The target is an acyl-CoA thioesterase from Candidatus Azambacteria.

Target sequence: MMRGKLVSESALDNQRQAVRPEDLNDQGTVFGGHVMSLTDVTAAMAARRHAGRPCVTASIDSLHFISPIYLKEDIVLYATVNRAWKTSLEVGVKIFAENPYNGERRHVASAYLTFVALDENNRPTAVPPLIPDTYAEHRRYEEADQRRAVRLKLRKQK

Starting minibinder sequence: GKEERKEAVLERMVSRKETVIKENAKLAEESGVYTAEEYEAKFKKSIREFLEDKADNPEELARIEEEEF

Predicted complex (target, then binder):
Amino acid sequence: MMRGKLVSESALDNQRQAVRPEDLNDQGTVFGGHVMSLTDVTAAMAARRHAGRPCVTASIDSLHFISPIYLKEDIVLYATVNRAWKTSLEVGVKIFAENPYNGERRHVASAYLTFVALDENNRPTAVPPLIPDTYAEHRRYEEADQRRAVRLKLRKQK
Amino acid sequence: GKEERKEAVLERMVSRKETVIKENAKLAEESGVYTAEEYEAKFKKSIREFLEDKADNPEELARIEEEEF
Repeated sequence: MMRGKLVSESALDNQRQAVRPEDLNDQGTVFGGHVMSLTDVTAAMAARRHAGRPCVTASIDSLHFISPIYLKEDIVLYATVNRAWKTSLEVGVKIFAENPYNGERRHVASAYLTFVALDENNRPTAVPPLIPDTYAEHRRYEEADQRRAVRLKLRKQK
Repeated sequence: GKEERKEAVLERMVSRKETVIKENAKLAEESGVYTAEEYEAKFKKSIREFLEDKADNPEELARIEEEEF
């Protein structure tokens, strides 16, 4: 059996990106696609740290933006592996907008992404078990199963 | 008092999740991270720490009991 890993071994805290003028639409707010790209890149970094292998995004659950993001703000992301299965894992991402001058921040979105780890032939390969260490990590572990069950149902409804 | 209520809530939370705790403890042991005994102790400790944040509000403890059970 592969050695298990704690959530803390792969978590990414306080991943920060300044908003640039080219990130804005004509209304002066950050394009949603830019936030989605940062989300996927940040989640992938956590995924590969857990897996020890290249990972590809298999799915993203729905993502709802709570508020716009503006030029004078920083985008701050947190990524945590919630659960691993045989060759796949779920990463949760929380996204904030922060005023860098006073540190005030607001939650902008949460996202859940599923990754598959790949071997040298680009085929799915085993990932280490994820071992939740705290009550909060245990809750996220259980919740990931619930989201997976929904995803499996949706694939069958075709 | 409050300590007795917190211990009762802790015991019910652990009992409700016992199957999942034992599955995760076995996984932790077989994968070389913790012994099953260490994992179960750490999990109970983390629930206690969560309850400590809520201990001074009987209404919140009652809400936690309803939500977690």

All structures and binding outcomes described here come from computation, and none has been measured.

The Ser46 to Arg mutation is predicted to hurt binding severely relative to the starting design, which serves as the reference until a variant improves on it. Ser46, in the binder's second helix, lies against target Thr134 and Tyr135 and hydrogen bonds to the Tyr135 backbone. Arginine keeps Thr134 but exchanges Tyr135 for a salt bridge with target Asp133. Binder Phe50 also leaves Tyr135, and binder Tyr34 loses its packing with target Ile131 and its hydrogen bond to Asp133. The new charge pair apparently cannot repay this disruption.

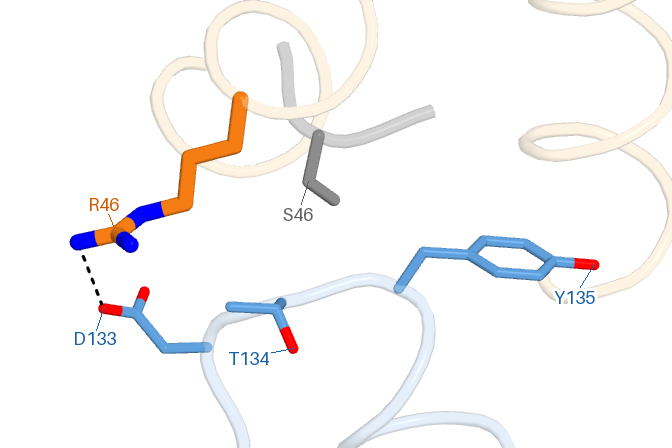
Binder Ser46 to Arg, with the old side chain in gray, the new one in orange, and target Asp133, Thr134 and Tyr135 in blue. These views use one predicted model apiece and draw its polar contacts as dashes; only those that persist from model to model count as bonds in the text.

With Ser31 to Leu in place, the binder is predicted to fall far short of the reference. Ser31, in the first helix, fits against target Met1 and Pro129 while its backbone hydrogen bonds to that of target Gly4. The leucine variant cannot be placed reliably on the target. A plausible reading is that so close an approach between backbones leaves little room for a larger side chain.

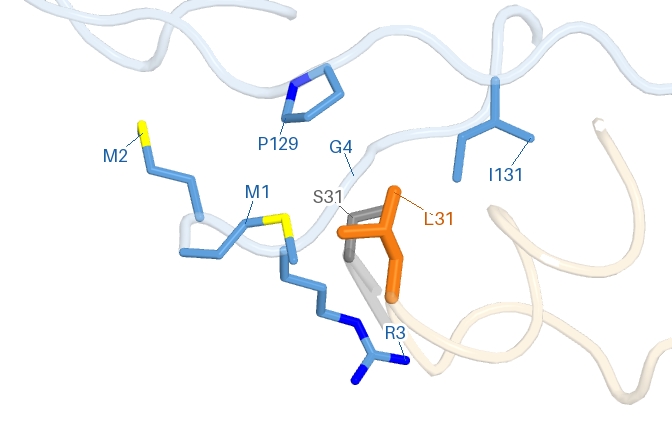
Binder Ser31 to Leu, near target Met1, Gly4, Pro129 and Ile131.

The Glu68 to Trp variant, modelled in complex with the target, seems to bind about as well as the reference. The glutamate, in the third helix, hydrogen bonds to target Tyr135, whereas tryptophan packs against it. Binder Ile47 loses contact with that tyrosine, and binder Lys17 gains packing with target Glu142. These exchanges may roughly cancel, and Glu68 is retained.

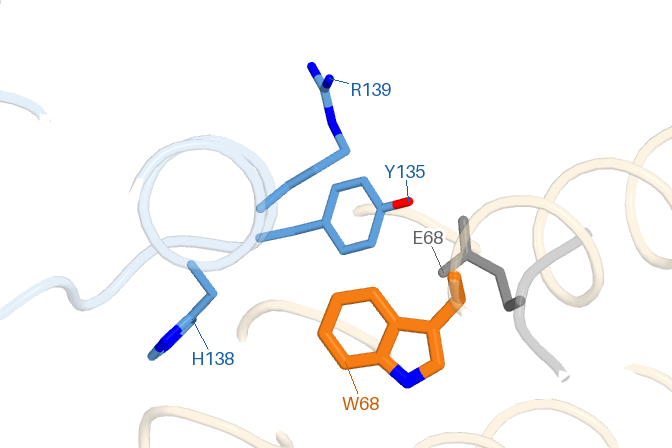
Binder Glu68 to Trp, beside target Tyr135, His138 and Arg139.

The Ala28 to Ile mutation is expected to weaken binding greatly. The methyl group of Ala28, in the first helix, rests on target Ile131, and with isoleucine no dependable binding geometry emerges. Although both side chains are nonpolar, the space seems closely fitted to alanine.

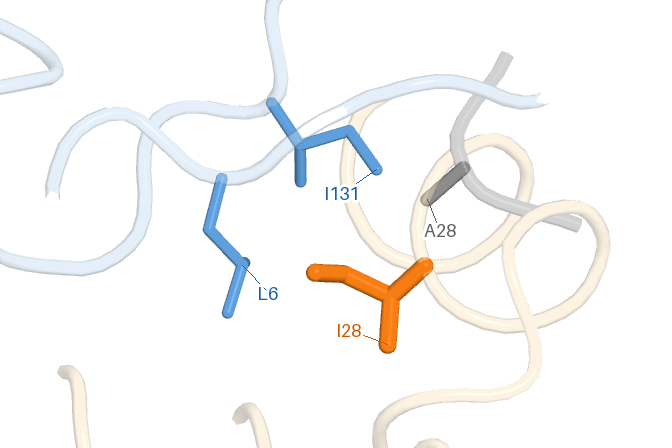
Binder Ala28 to Ile, with target Leu6 and Ile131.

With Phe43 changed to Asp, the binder underperforms the reference by a wide margin in the prediction. Phe43 projects from the second helix onto target Tyr135 and His138. The variant's position on the target is uncertain, but a short, charged side chain would be expected to remove ring packing and to be costly to bury.

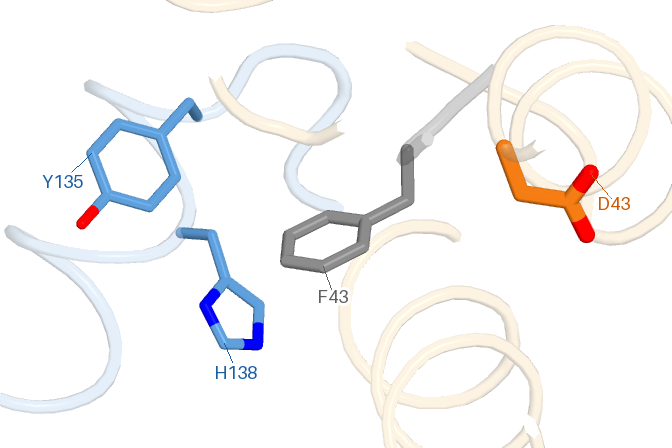
Binder Phe43 to Asp, superimposed on the reference pose beside target Tyr135 and His138.

The Ser46 to Asn variant appears to be a weaker binder when modelled with the target. Asparagine still touches target Thr134, but it hydrogen bonds to the backbone of target Asp133 in place of Tyr135, and its packing with Tyr135 is gone. Even a modestly larger polar residue seems unable to reproduce the fit of serine.

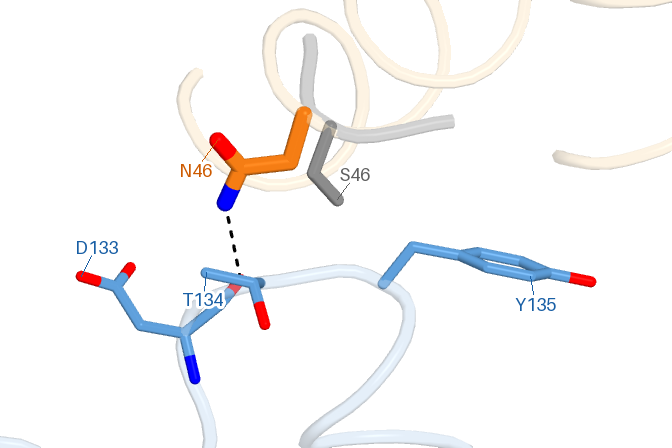
Binder Ser46 to Asn, alongside target Asp133, Thr134 and Tyr135.

The Phe43 to Thr mutation reduces predicted binding. Threonine maintains contact with target His138 but does not reach target Tyr135. The penalty is milder than with aspartate, perhaps because threonine is uncharged and preserves a little of the nonpolar surface that phenylalanine supplies.

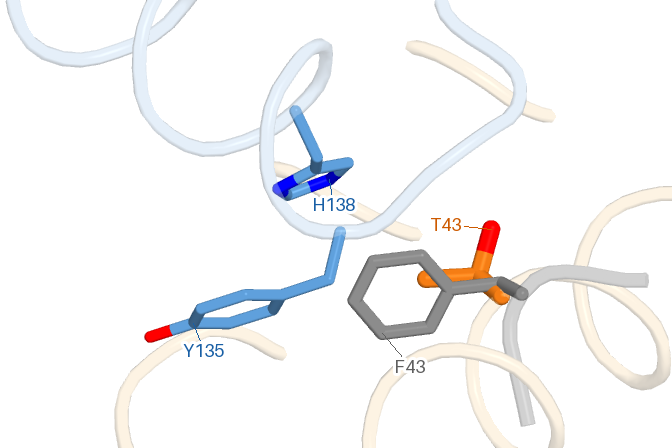
Binder Phe43 to Thr, with target Tyr135 and His138.

With Asn24 to Leu in place, the binder is predicted to outperform the reference. Asn24, in the first helix, only grazes target Pro132, His138 and Tyr141, whereas leucine settles against Pro132 and Tyr141. The gain probably comes from covering these rings with a hydrophobic side chain of similar size, which is easier to withdraw from water than an amide. This variant becomes the reference, and Leu24 is carried forward.

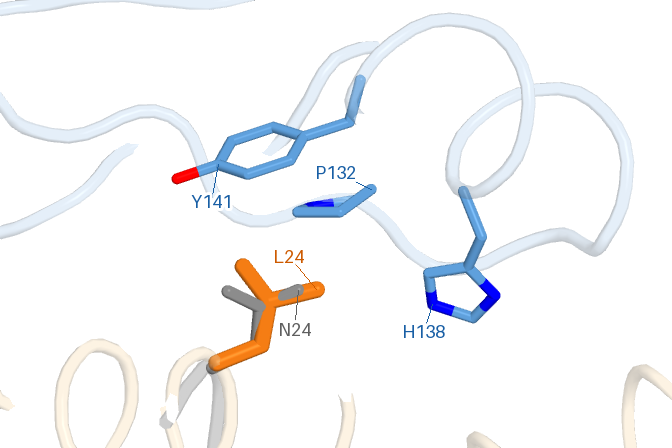
Binder Asn24 to Leu, among target Pro132, His138 and Tyr141.

The Tyr39 to Phe variant, as modelled, is seemingly no different as a binder. In the reference, this second-helix tyrosine packs against target Ile131 and hydrogen bonds to target His138 and the Pro132 backbone. Phenylalanine forfeits those bonds but keeps Ile131 and touches target Asp133. Other contacts rearrange, with binder Leu24 moving from target Tyr141 to His138 and binder Lys17 losing its salt bridge to target Glu142. The hydroxyl appears dispensable, but the mutation is not adopted.

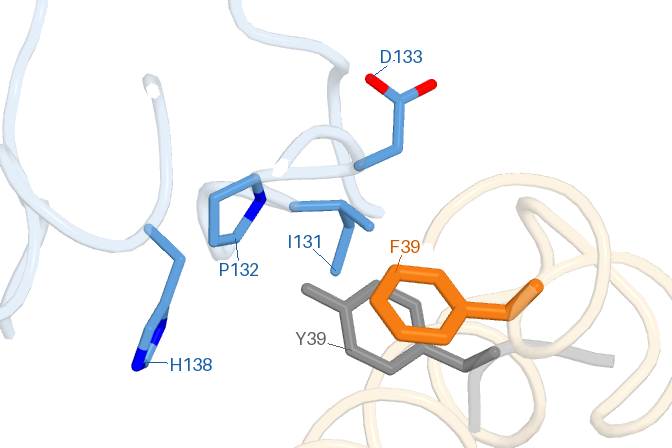
Binder Tyr39 to Phe, near target Ile131, Pro132, Asp133 and His138.

The Phe43 to His mutation is computed to impair binding. Phenylalanine now packs only against target His138, and histidine preserves that contact while adding a hydrogen bond to it. Binder Ser31 and Lys42 also gain contacts with target Arg3 and Asp133, respectively. The contacts therefore do not explain the loss, although all the replacements tried here suggest a preference for a large nonpolar ring.

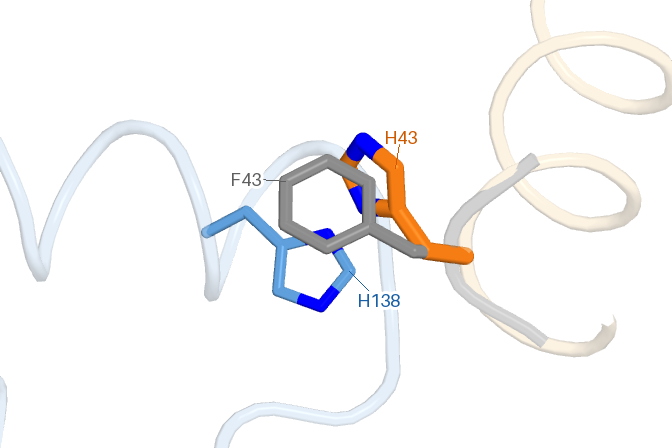
Binder Phe43 to His, next to target His138.

With Lys42 changed to Leu, the binder roughly matches the reference in predicted binding. Either residue at this second-helix position merely brushes target Asp133. Leucine presumably finds no nonpolar surface to cover, and the lysine stays.

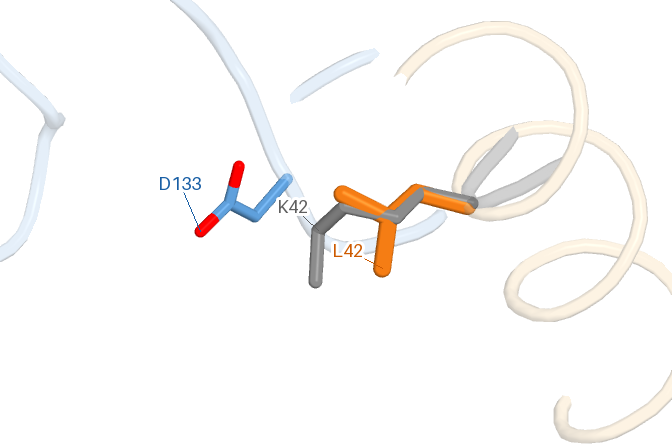
Binder Lys42 to Leu, with target Asp133.

The Phe50 to Thr variant seems to bind more weakly in the modelled complex. Phe50, in the second helix, lies against target Tyr135, which the shorter threonine hardly reaches. A new contact between binder Lys42 and target Asp133 apparently does not make up for the missing aromatic packing.

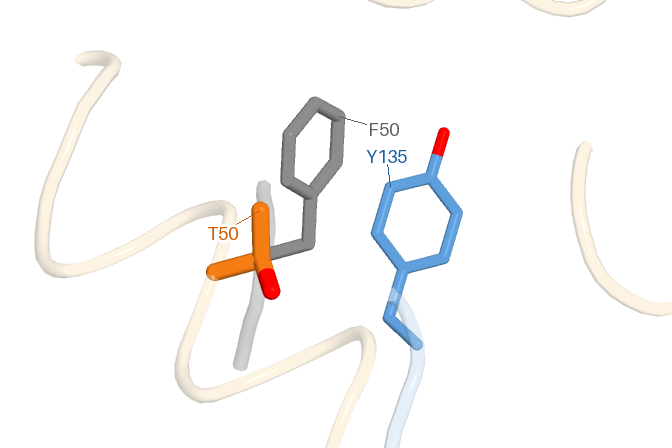
Binder Phe50 to Thr, beside target Tyr135.

The Tyr39 to Arg mutation is predicted to damage binding severely. Arginine retains the hydrogen bond to the backbone of target Pro132 but loses the bond to target His138 and the packing against target Ile131, while other binder residues gain contacts. Since phenylalanine is tolerated without either hydrogen bond, the important feature is probably the ring against Ile131, a surface poorly suited to a charged group.

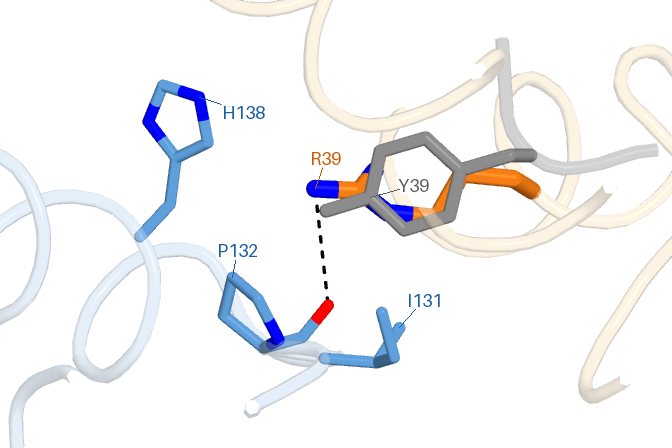
Binder Tyr39 to Arg, near target Ile131, Pro132 and His138.

With Tyr34 to Leu in place, the binder is expected to underperform the reference. From the loop between the first two helices, Tyr34 covers target Leu6 and Ile131 and hydrogen bonds to target Asp133. Leucine makes no persistent contact with the target, although binder Val33 now meets Leu6 and binder Lys42 forms a salt bridge with Asp133. Hydrophobicity alone seems insufficient without the reach or the hydroxyl of tyrosine.

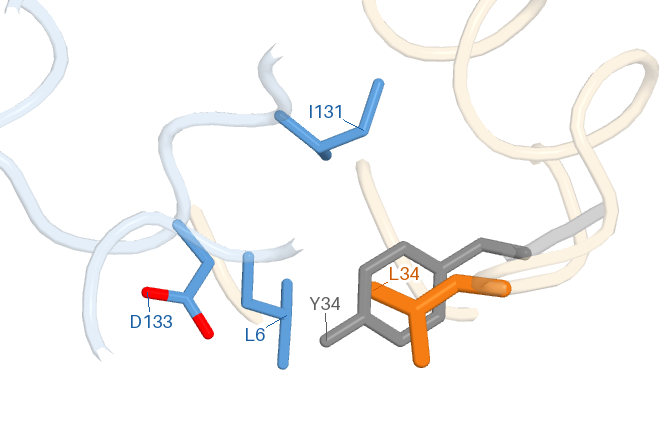
Binder Tyr34 to Leu, with target Leu6, Ile131 and Asp133.

The Glu30 to Asp variant, modelled with the target, appears to bind much as the reference does. Both acidic residues lean on target Met1 from the first helix, so this contact seems to tolerate a shorter side chain. Glu30 is kept.

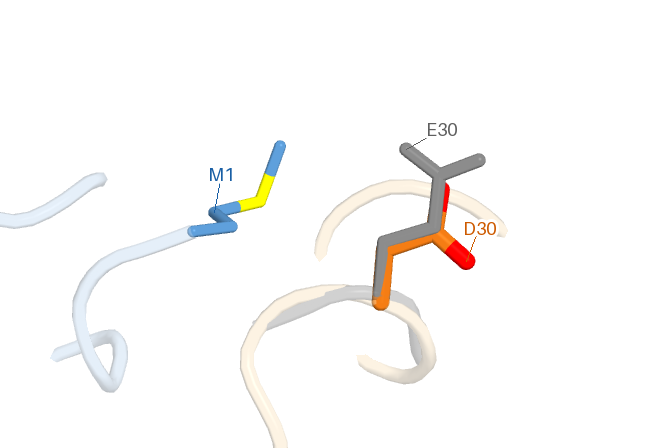
Binder Glu30 to Asp, next to target Met1.

The Ser46 to Arg mutation, now made in the presence of Leu24, hurts predicted binding. In this reference, serine touches target Thr134 and hydrogen bonds to target His138. Arginine keeps Thr134 and again pairs with target Asp133, but the His138 bond disappears, as does the bond from binder Tyr34 to Asp133. The repeated loss at Tyr34 suggests that arginine competes with it for the same aspartate.

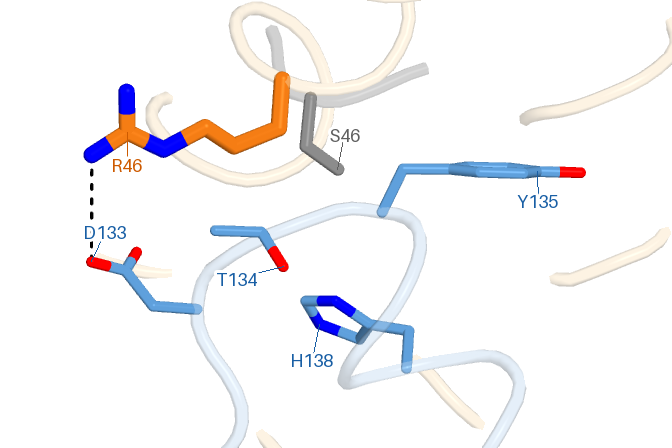
Binder Ser46 to Arg, alongside target Asp133, Thr134, Tyr135 and His138.

With Ser46 changed to Asp, the binder is computed to fall below the reference. Aspartate preserves the hydrogen bond to target His138 but loses the packing with target Thr134. Binder Tyr34 leaves target Leu6, while binder Lys42 engages target Asp133 more closely. Every replacement tried at position 46 is larger than serine, so size is a likelier common cause than charge.

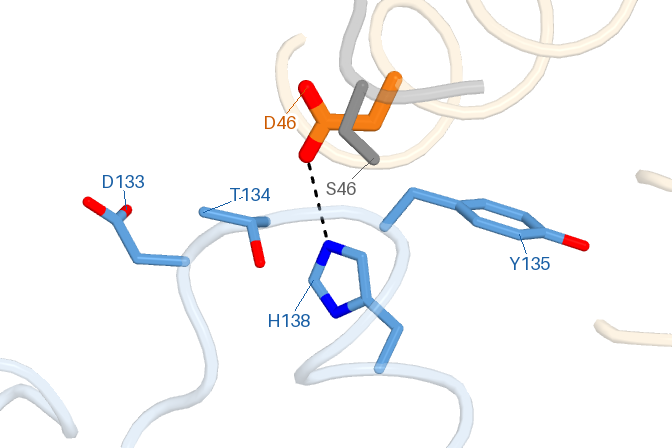
Binder Ser46 to Asp, near target Asp133, Thr134, Tyr135 and His138.

The Lys17 to Arg variant, modelled in complex with the target, is seemingly a stronger binder. Lys17, in the first helix, forms a salt bridge with target Glu142, whereas arginine hydrogen bonds to target Tyr135. Binder Glu68 gives up its own bond to that tyrosine, binder Val20 leaves Glu142, and binder Lys42 gains contact with target Asp133. The longer reach and flat guanidinium group of arginine may suit Tyr135, although these mixed changes do not settle the cause. Arg17 joins Leu24 in the new reference.

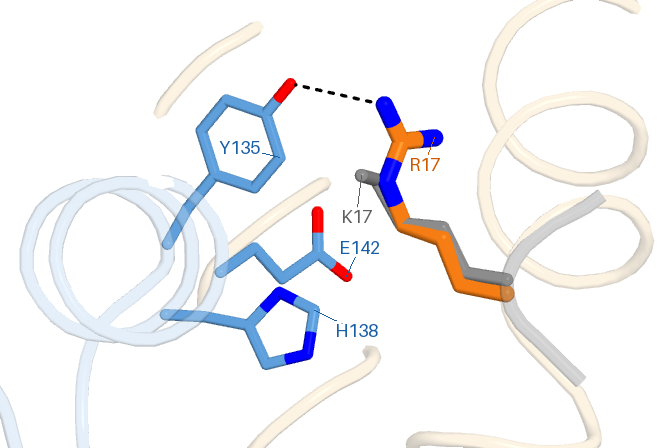
Binder Lys17 to Arg, with target Tyr135, His138 and Glu142.

The Ala28 to Gly mutation is predicted to weaken binding greatly. Without the methyl group, the residue scarcely meets target Ile131, and the binder shifts on the target. Glycine may also destabilize the first helix. Together with the isoleucine result, this suggests a narrow tolerance for size in either direction, and Ala28 is retained.

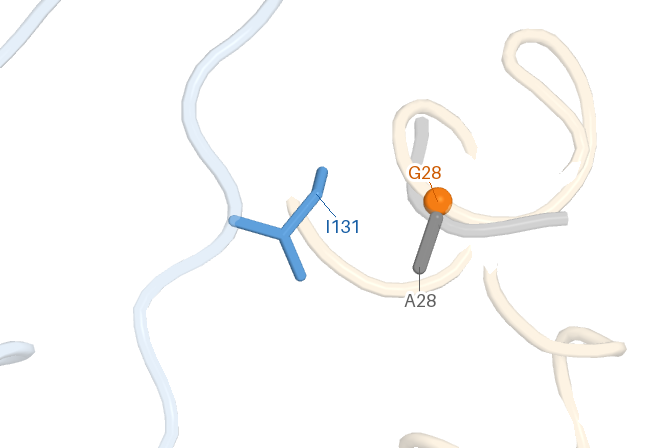
Binder Ala28 to Gly, beside target Ile131.

The best design overall combines Asn24 to Leu with Lys17 to Arg. It is predicted to bind far better than the starting design, and its interface is modelled with confidence.

Final sequence: GKEERKEAVLERMVSRRETVIKELAKLAEESGVYTAEEYEAKFKKSIREFLEDKADNPEELARIEEEEF

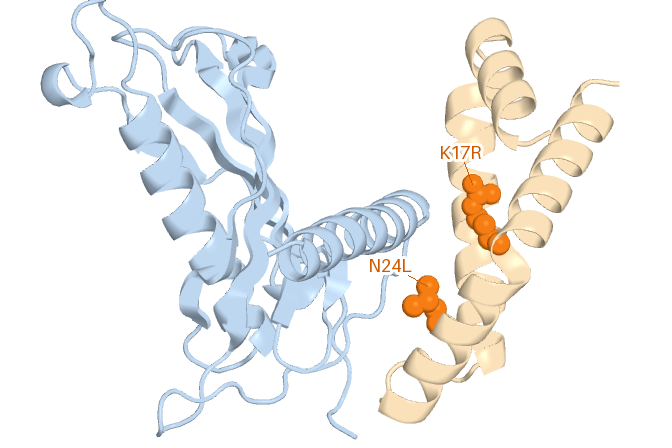
The final complex, with the target in pale blue, the binder in pale orange, and the side chains introduced by Lys17 to Arg and Asn24 to Leu as orange spheres.

The predictions favor a binder that covers two neighboring regions of the target. Around target Ile131, they favor alanine at binder position 28, tyrosine at 34 and an aromatic ring at 39, where tyrosine and phenylalanine serve about equally. A small serine at 31 suits the close backbone approach to target Gly4. Around target Tyr135 and His138, they favor phenylalanine at 43 and 50, serine at 46, and arginine over lysine at 17. Between these regions, leucine at 24 turns a marginal polar contact into hydrophobic packing with target Pro132 and Tyr141. Binder Met13, Leu27, Val33 and Ile47 add nonpolar contacts whose importance is untested, while positions 30, 42 and 68 each tolerate the substitution tried.

The changes to avoid are added bulk at binder positions 28, 31 and 46, removal of the methyl group at 28, and smaller or more polar replacements for the aromatic residues at 34, 39, 43 and 50, apart from phenylalanine at 39. An extra hydrogen bond or salt bridge does not by itself improve predicted binding, which appears to depend more on nonpolar side chains of suitable size and shape.